Binder design review: a minibinder against a CheW-like protein

The target was a CheW-like domain-containing protein from Erythrobacteraceae.

Target sequence: MTGDLFLVAEIGGRTVAVPAADVASVSELEKTTAVPGAPEWIEGIGTQRSRALTVIDACKAIGIEGPDDGQVPDARCIVFVCEGHQYALRCDRILDVTPAESLSGEAPKGLGALWLTATAGVVETAFGPALRLDLPACVAGPDRIAA

Starting binder sequence: SRKKEAYRIIKKLAKDYKKWKKRAIKRGKKPLSRKRYIRKVLLEYAYDGRITFQFAVFAVKILEAMPN

All structures and binding changes described here were computed, and none was measured.

1. I'd call F53L+Q54E a heavy loser for predicted binding. In the binder's third helix, F53 had nestled against target V23, S25, V26 and V97, while Q54 hydrogen-bonded to the target backbone at A20 and V23. The candidate could not be placed reliably on the target. Leucine may have underfilled the valine-rich patch, and glutamate lacks glutamine's hydrogen-bond donor, but the two effects could not be separated.

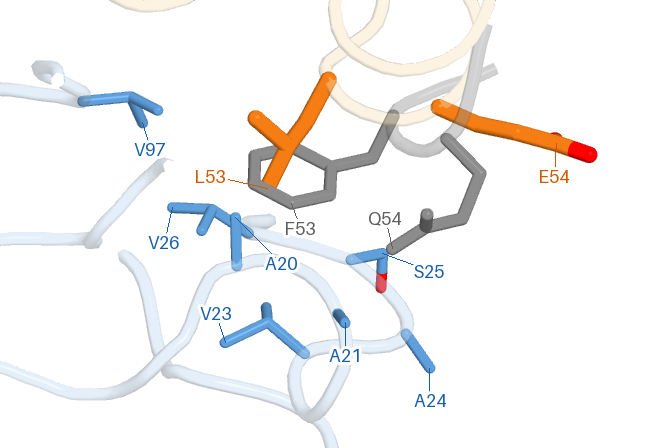
F53L+Q54E near target A20, V23, S25, V26 and V97, with old side chains gray, new ones orange and target residues blue. Only one of the repeated predictions is pictured each time, with dashes for its possible hydrogen bonds; the discussion ignores those that don't recur across predictions.

2. For the binder carrying Q54P+E64M, predicted association was on par with the parent sequence, which was retained. Proline gave up the backbone hydrogen bonds and only grazed target A24. Farther along the third helix, M64 kept the contact with target P99 but not T2, and binder Y47 also lost target R76. The Q54 hydrogen bonds therefore seemed dispensable, at least in this pairing.

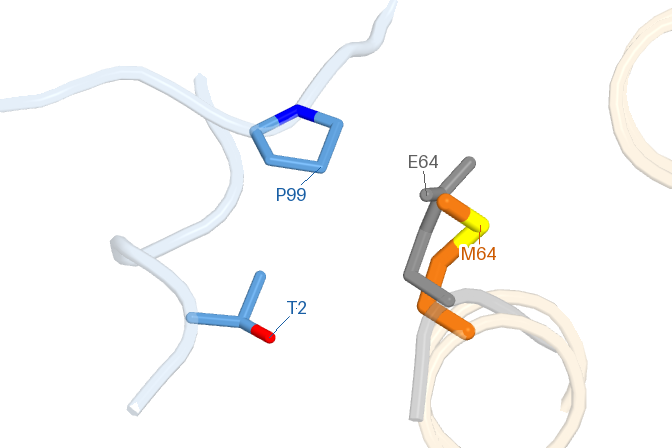
E64M beside target T2 and P99.

3. With R39Y+K61E, modelled binding deteriorated sharply. R39, in the binder's second helix, had formed a salt bridge with target D96, hydrogen-bonded to the V97 backbone and touched T98. Binder K61, in the third helix, had rested on target L5. No dependable binding arrangement emerged. Losing arginine's hold on the target strand was a plausible cause, though the charge reversal at 61 may have contributed.

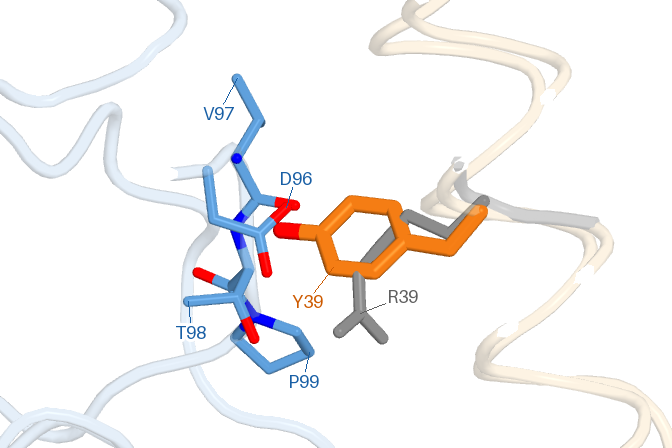
R39Y laid onto the parent's pose, near target D96, V97, T98 and P99.

4. Once R39L+F53Y was made, the predicted interaction was severely undermined, and the binder's placement became uncertain. Leucine could not reproduce arginine's polar bonds to target D96 and V97, while tyrosine added a hydroxyl to a ring that had faced mostly nonpolar residues. Either swap could have been responsible.

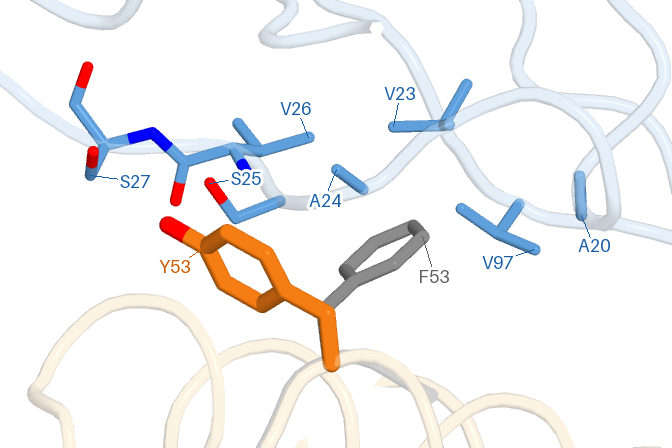
F53Y laid onto the parent's pose, near target V23, S25, V26 and V97.

5. F53N was likely a major setback for predicted binding. This swap alone left the binder without a convincing fit. A small polar amide was presumably a poor substitute for the phenyl ring that had covered target V23, V26 and V97.

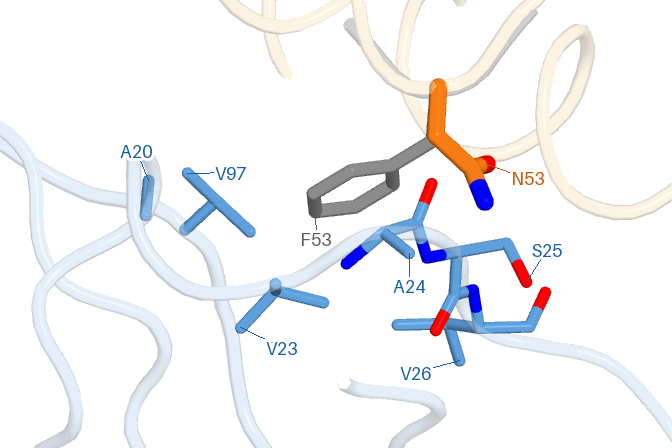
F53N laid onto the parent's pose, near target V23, S25, V26 and V97.

6. I'd call T52D+E64M a winner for predicted binding, and it became the parent sequence. Binder loop position 52 had no lasting target contact before or after. Position 64 lost its contacts with target T2 and P99, and binder Y47 lost target R76, so the contacts did not explain the gain. Aspartate may have capped the start of the third helix, but it was never tested alone.

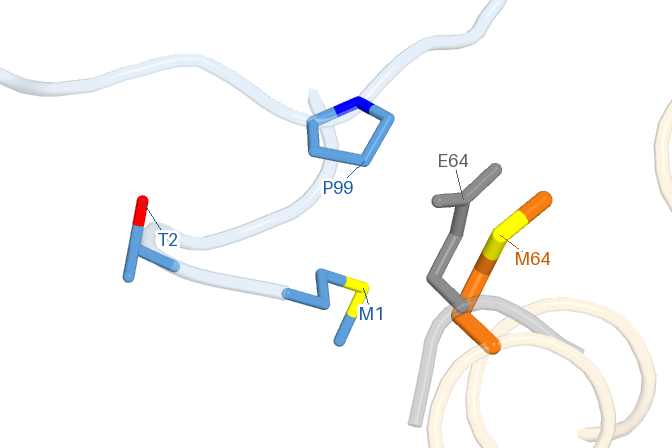
E64M near target M1, T2 and P99.

7. For the binder carrying I10L+M66Q, modelled association was favored over the parent sequence, and both swaps were carried forward. Neither position 10, in the binder's first helix, nor 66, in its terminal loop, engaged the target steadily in either form. The contacts offered no explanation, and neither swap could take sole credit.

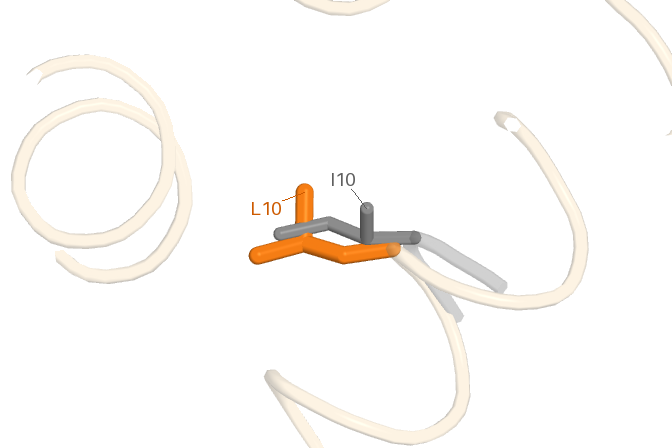
I10L, with no target residue close enough to be drawn.

8. With A59I, computed binding improved, and the swap joined the parent sequence. This third-helix position made no sustained target contact as either residue. Elsewhere, binder R36 settled against target D96, forming a salt bridge with it and a hydrogen bond to the L95 backbone. Binder L43 lost target V97, and binder F53 lost target A24. The larger side chain may have adjusted how the helices sat together, bringing R36 into reach.

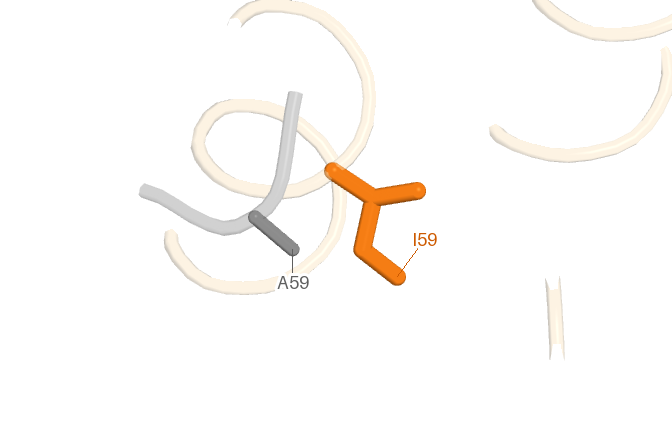
A59I, with no target residue close enough to be drawn.

9. Once F53Y was made on its own, the predicted interaction was undermined. Tyrosine lay against target V23 through V26 and hydrogen-bonded to the A20 backbone, but no longer reached V97. Binder Q54 lost its own bond to target A20, and binder V57 lost target L5. Accommodating the hydroxyl apparently cost more than its new bond returned.

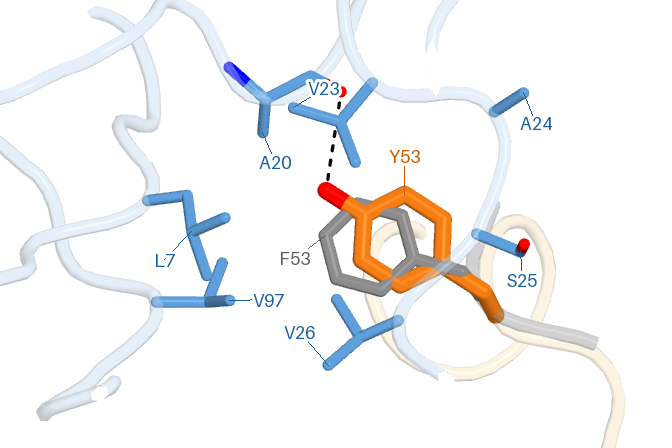
F53Y among target A20, V23, A24, S25, V26 and V97.

10. Y47I was likely an improvement in modelled binding, and it was kept. In the parent sequence, this second-helix tyrosine had touched target S27, E28 and R76, with a hydrogen bond to E28. Isoleucine sat against target V26 and R76 instead. Binder L43 gained target I94, while binder R36 lost close packing with target D96 but kept the salt bridge. A compact aliphatic group may have seated the helix better on the nonpolar strand surface.

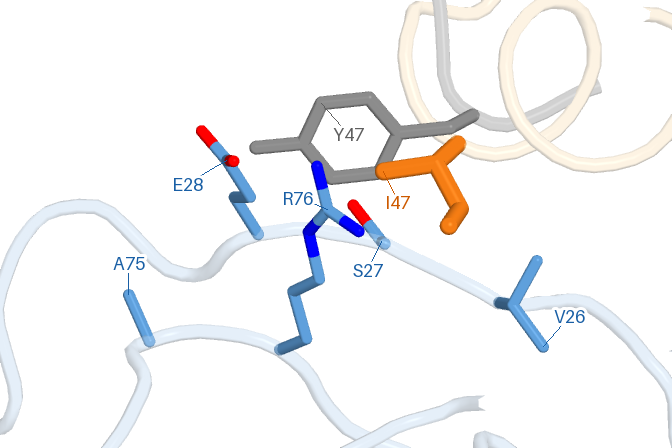
Y47I beside target V26, S27, E28 and R76.

11. I'd call R39K+A46K a loser by a wide margin for predicted binding. No trustworthy complex was obtained. Lysine preserved the charge at 39 but lacked arginine's branched head, which probably helped it engage target D96 and the V97 backbone together. Binder A46 had only brushed target V26, and a long charged side chain there may also have interfered.

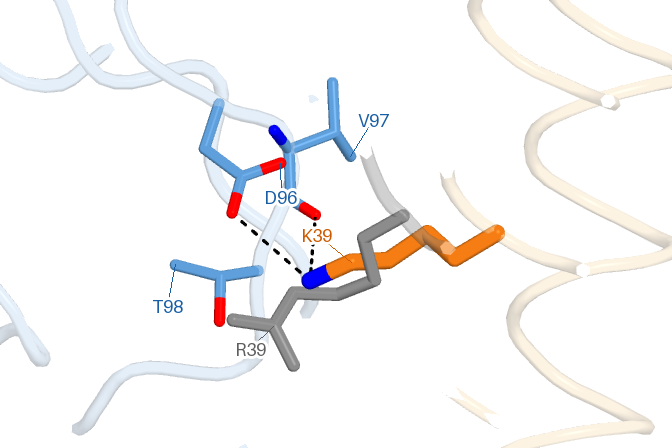
R39K beside target D96, V97 and T98.

12. For the binder carrying L43M+G49D, computed association was strongly disfavored relative to the parent sequence. In the second helix, L43 had contacted target I94 and D96, whereas methionine met V97. Binder loop residue G49 had scarcely reached target R49, and aspartate formed a salt bridge with it. Binder R39 gained target P99, but binder E44 lost its salt bridge with target R76. The added charge pair apparently could not offset the other changes.

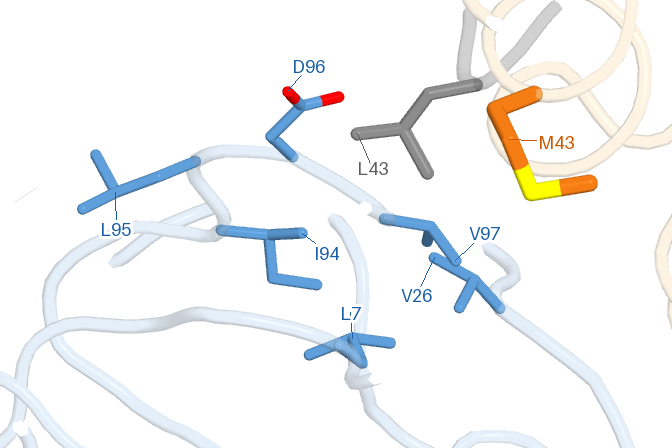
L43M near target V26, I94, D96 and V97.

13. With R36K+E44Y, predicted binding deteriorated greatly. These second-helix residues had formed salt bridges, R36 with target D96 and E44 with target R76, and neither replacement held a steady contact. This suggested that at least one bridge mattered, and that positive charge alone did not secure the contact at 36.

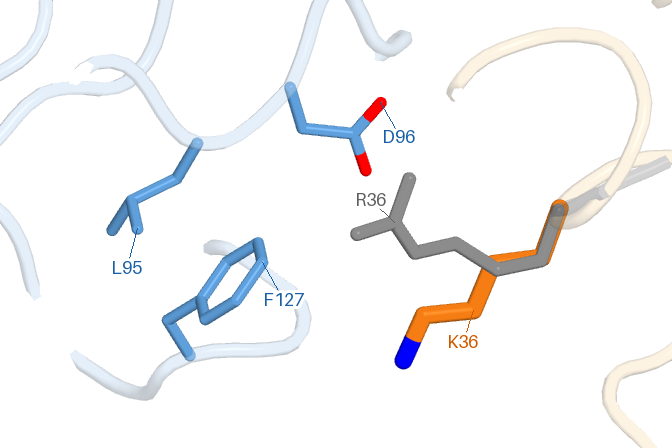
R36K near target L95, D96 and F127.

14. Once L43Y+G49P was made, the modelled interaction was badly undermined, with no reliable placement on the target. Tyrosine may have been too bulky for leucine's place beside target I94 and D96. Proline could also have distorted the binder loop near target R49 by removing glycine's backbone freedom.

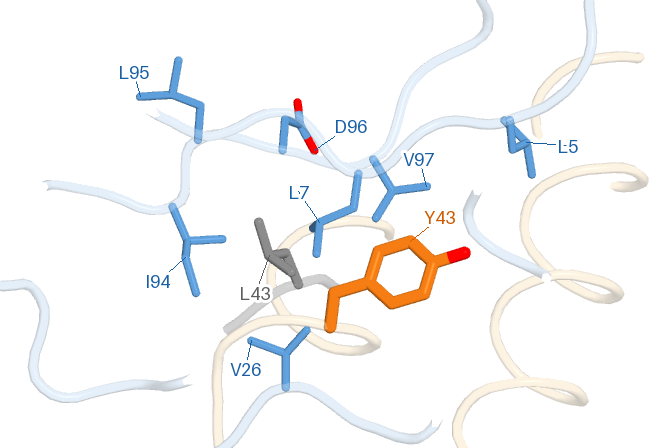
L43Y near target V26, I94, D96 and V97.

15. L43K was likely a large setback for computed binding. The candidate found no well-defined position, even though acidic target D96 lay nearby. Leucine had also touched target I94, and the cost of burying a charge beside that nonpolar residue probably outweighed any attraction.

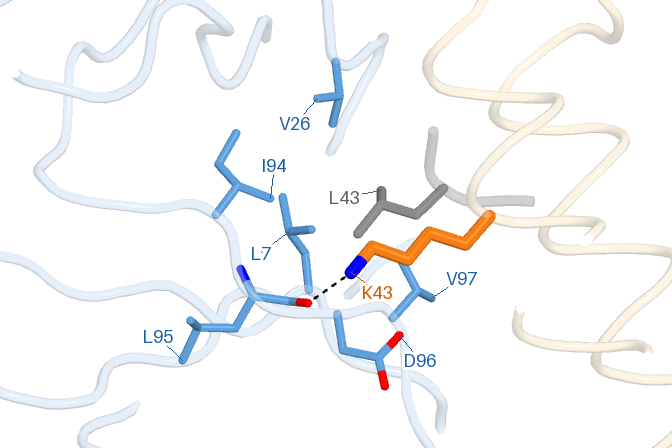
L43K near target L7, V26, I94 and D96.

16. I'd call R39M a serious loser for predicted binding. Methionine touched target P99 in place of arginine's contacts with D96, V97 and T98. Binder L43 slid from target I94 and D96 to V97, and binder E44 lost its bridge to target R76. This single swap suggested that arginine's polar bonds helped position the whole second helix.

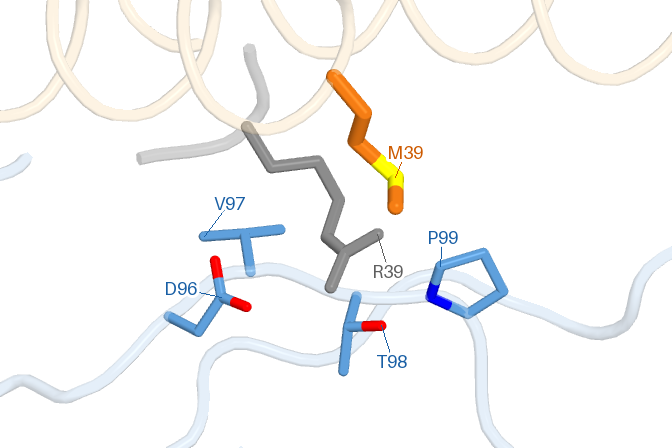
R39M beside target D96, V97, T98 and P99.

17. For the binder carrying K61F, expected association was on par with the parent sequence, and the swap was not adopted. Lysine had leaned on target L5, while phenylalanine met target M1. One packing contact seemed to have been traded for another of similar worth.

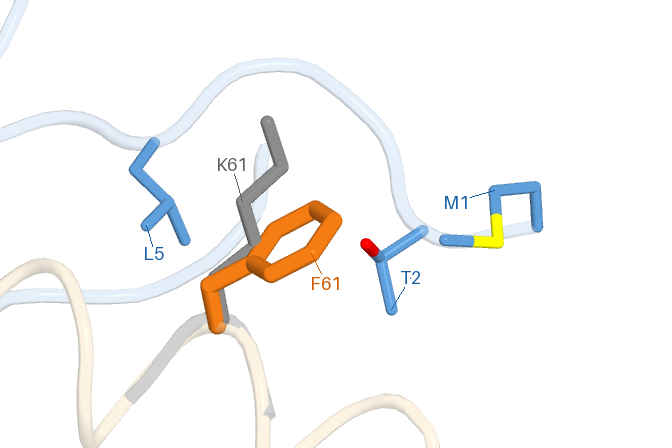
K61F near target M1, T2 and L5.

18. With F53N, now made in the updated parent sequence, modelled binding again deteriorated steeply. No credible bound arrangement was found. The swaps gathered since the fifth candidate apparently could not compensate for removing the ring from target V23, S25, V26 and V97.

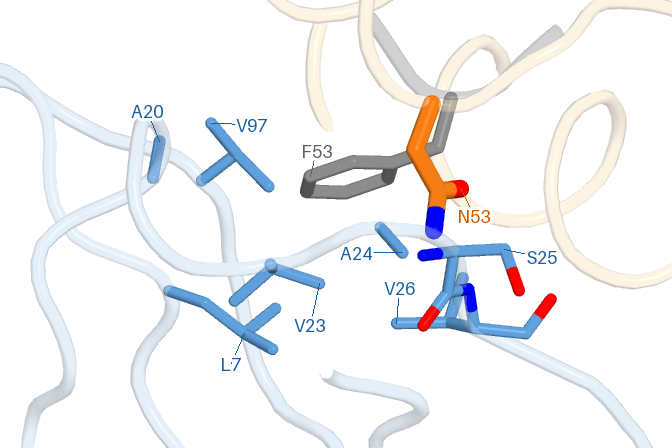
F53N laid onto the parent's pose, near target L7, V23, V26 and V97.

The best design was the tenth candidate, carrying I10L+Y47I+T52D+A59I+E64M+M66Q. Its predicted binding was far better than the starting binder's, and its interface was modelled with confidence.

Final binder sequence: SRKKEAYRILKKLAKDYKKWKKRAIKRGKKPLSRKRYIRKVLLEYAIDGRIDFQFAVFIVKILMAQPN

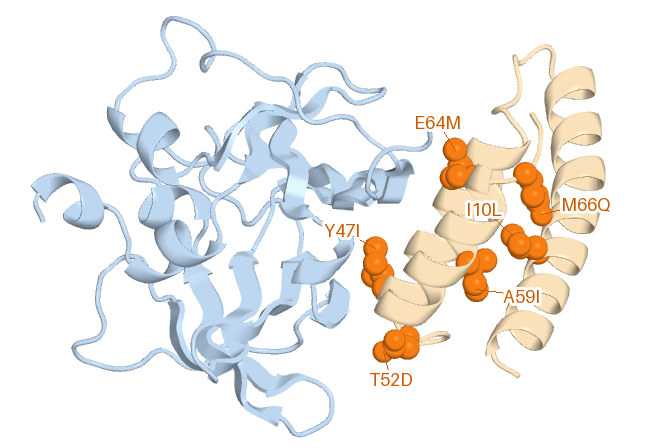
The final complex, with the target pale blue, the binder pale orange and side chains that differ from the start as orange spheres.

The predictions favored a binder built on two anchors: arginine at 39, bonding to target D96 and the V97 backbone, and phenylalanine at 53, covering target V23, S25, V26 and V97. Between them, they favored aliphatic side chains, with leucine at 43 against target I94 and isoleucine at 47 against target V26 and R76. Salt bridges from binder R36 to target D96 and from binder E44 to target R76 looked worth keeping, although they were tested only together. Binder positions 54, 61 and 64 seemed more tolerant. Gains also came from A59I, T52D+E64M and I10L+M66Q, whose new side chains made no steady target contact when introduced.

The predictions argued against replacing R39, putting a polar amide or an added hydroxyl at 53, or placing lysine at 43. They also disfavored the candidates with F53Y and L43M+G49D, each of which gained a polar bond while disturbing established contacts.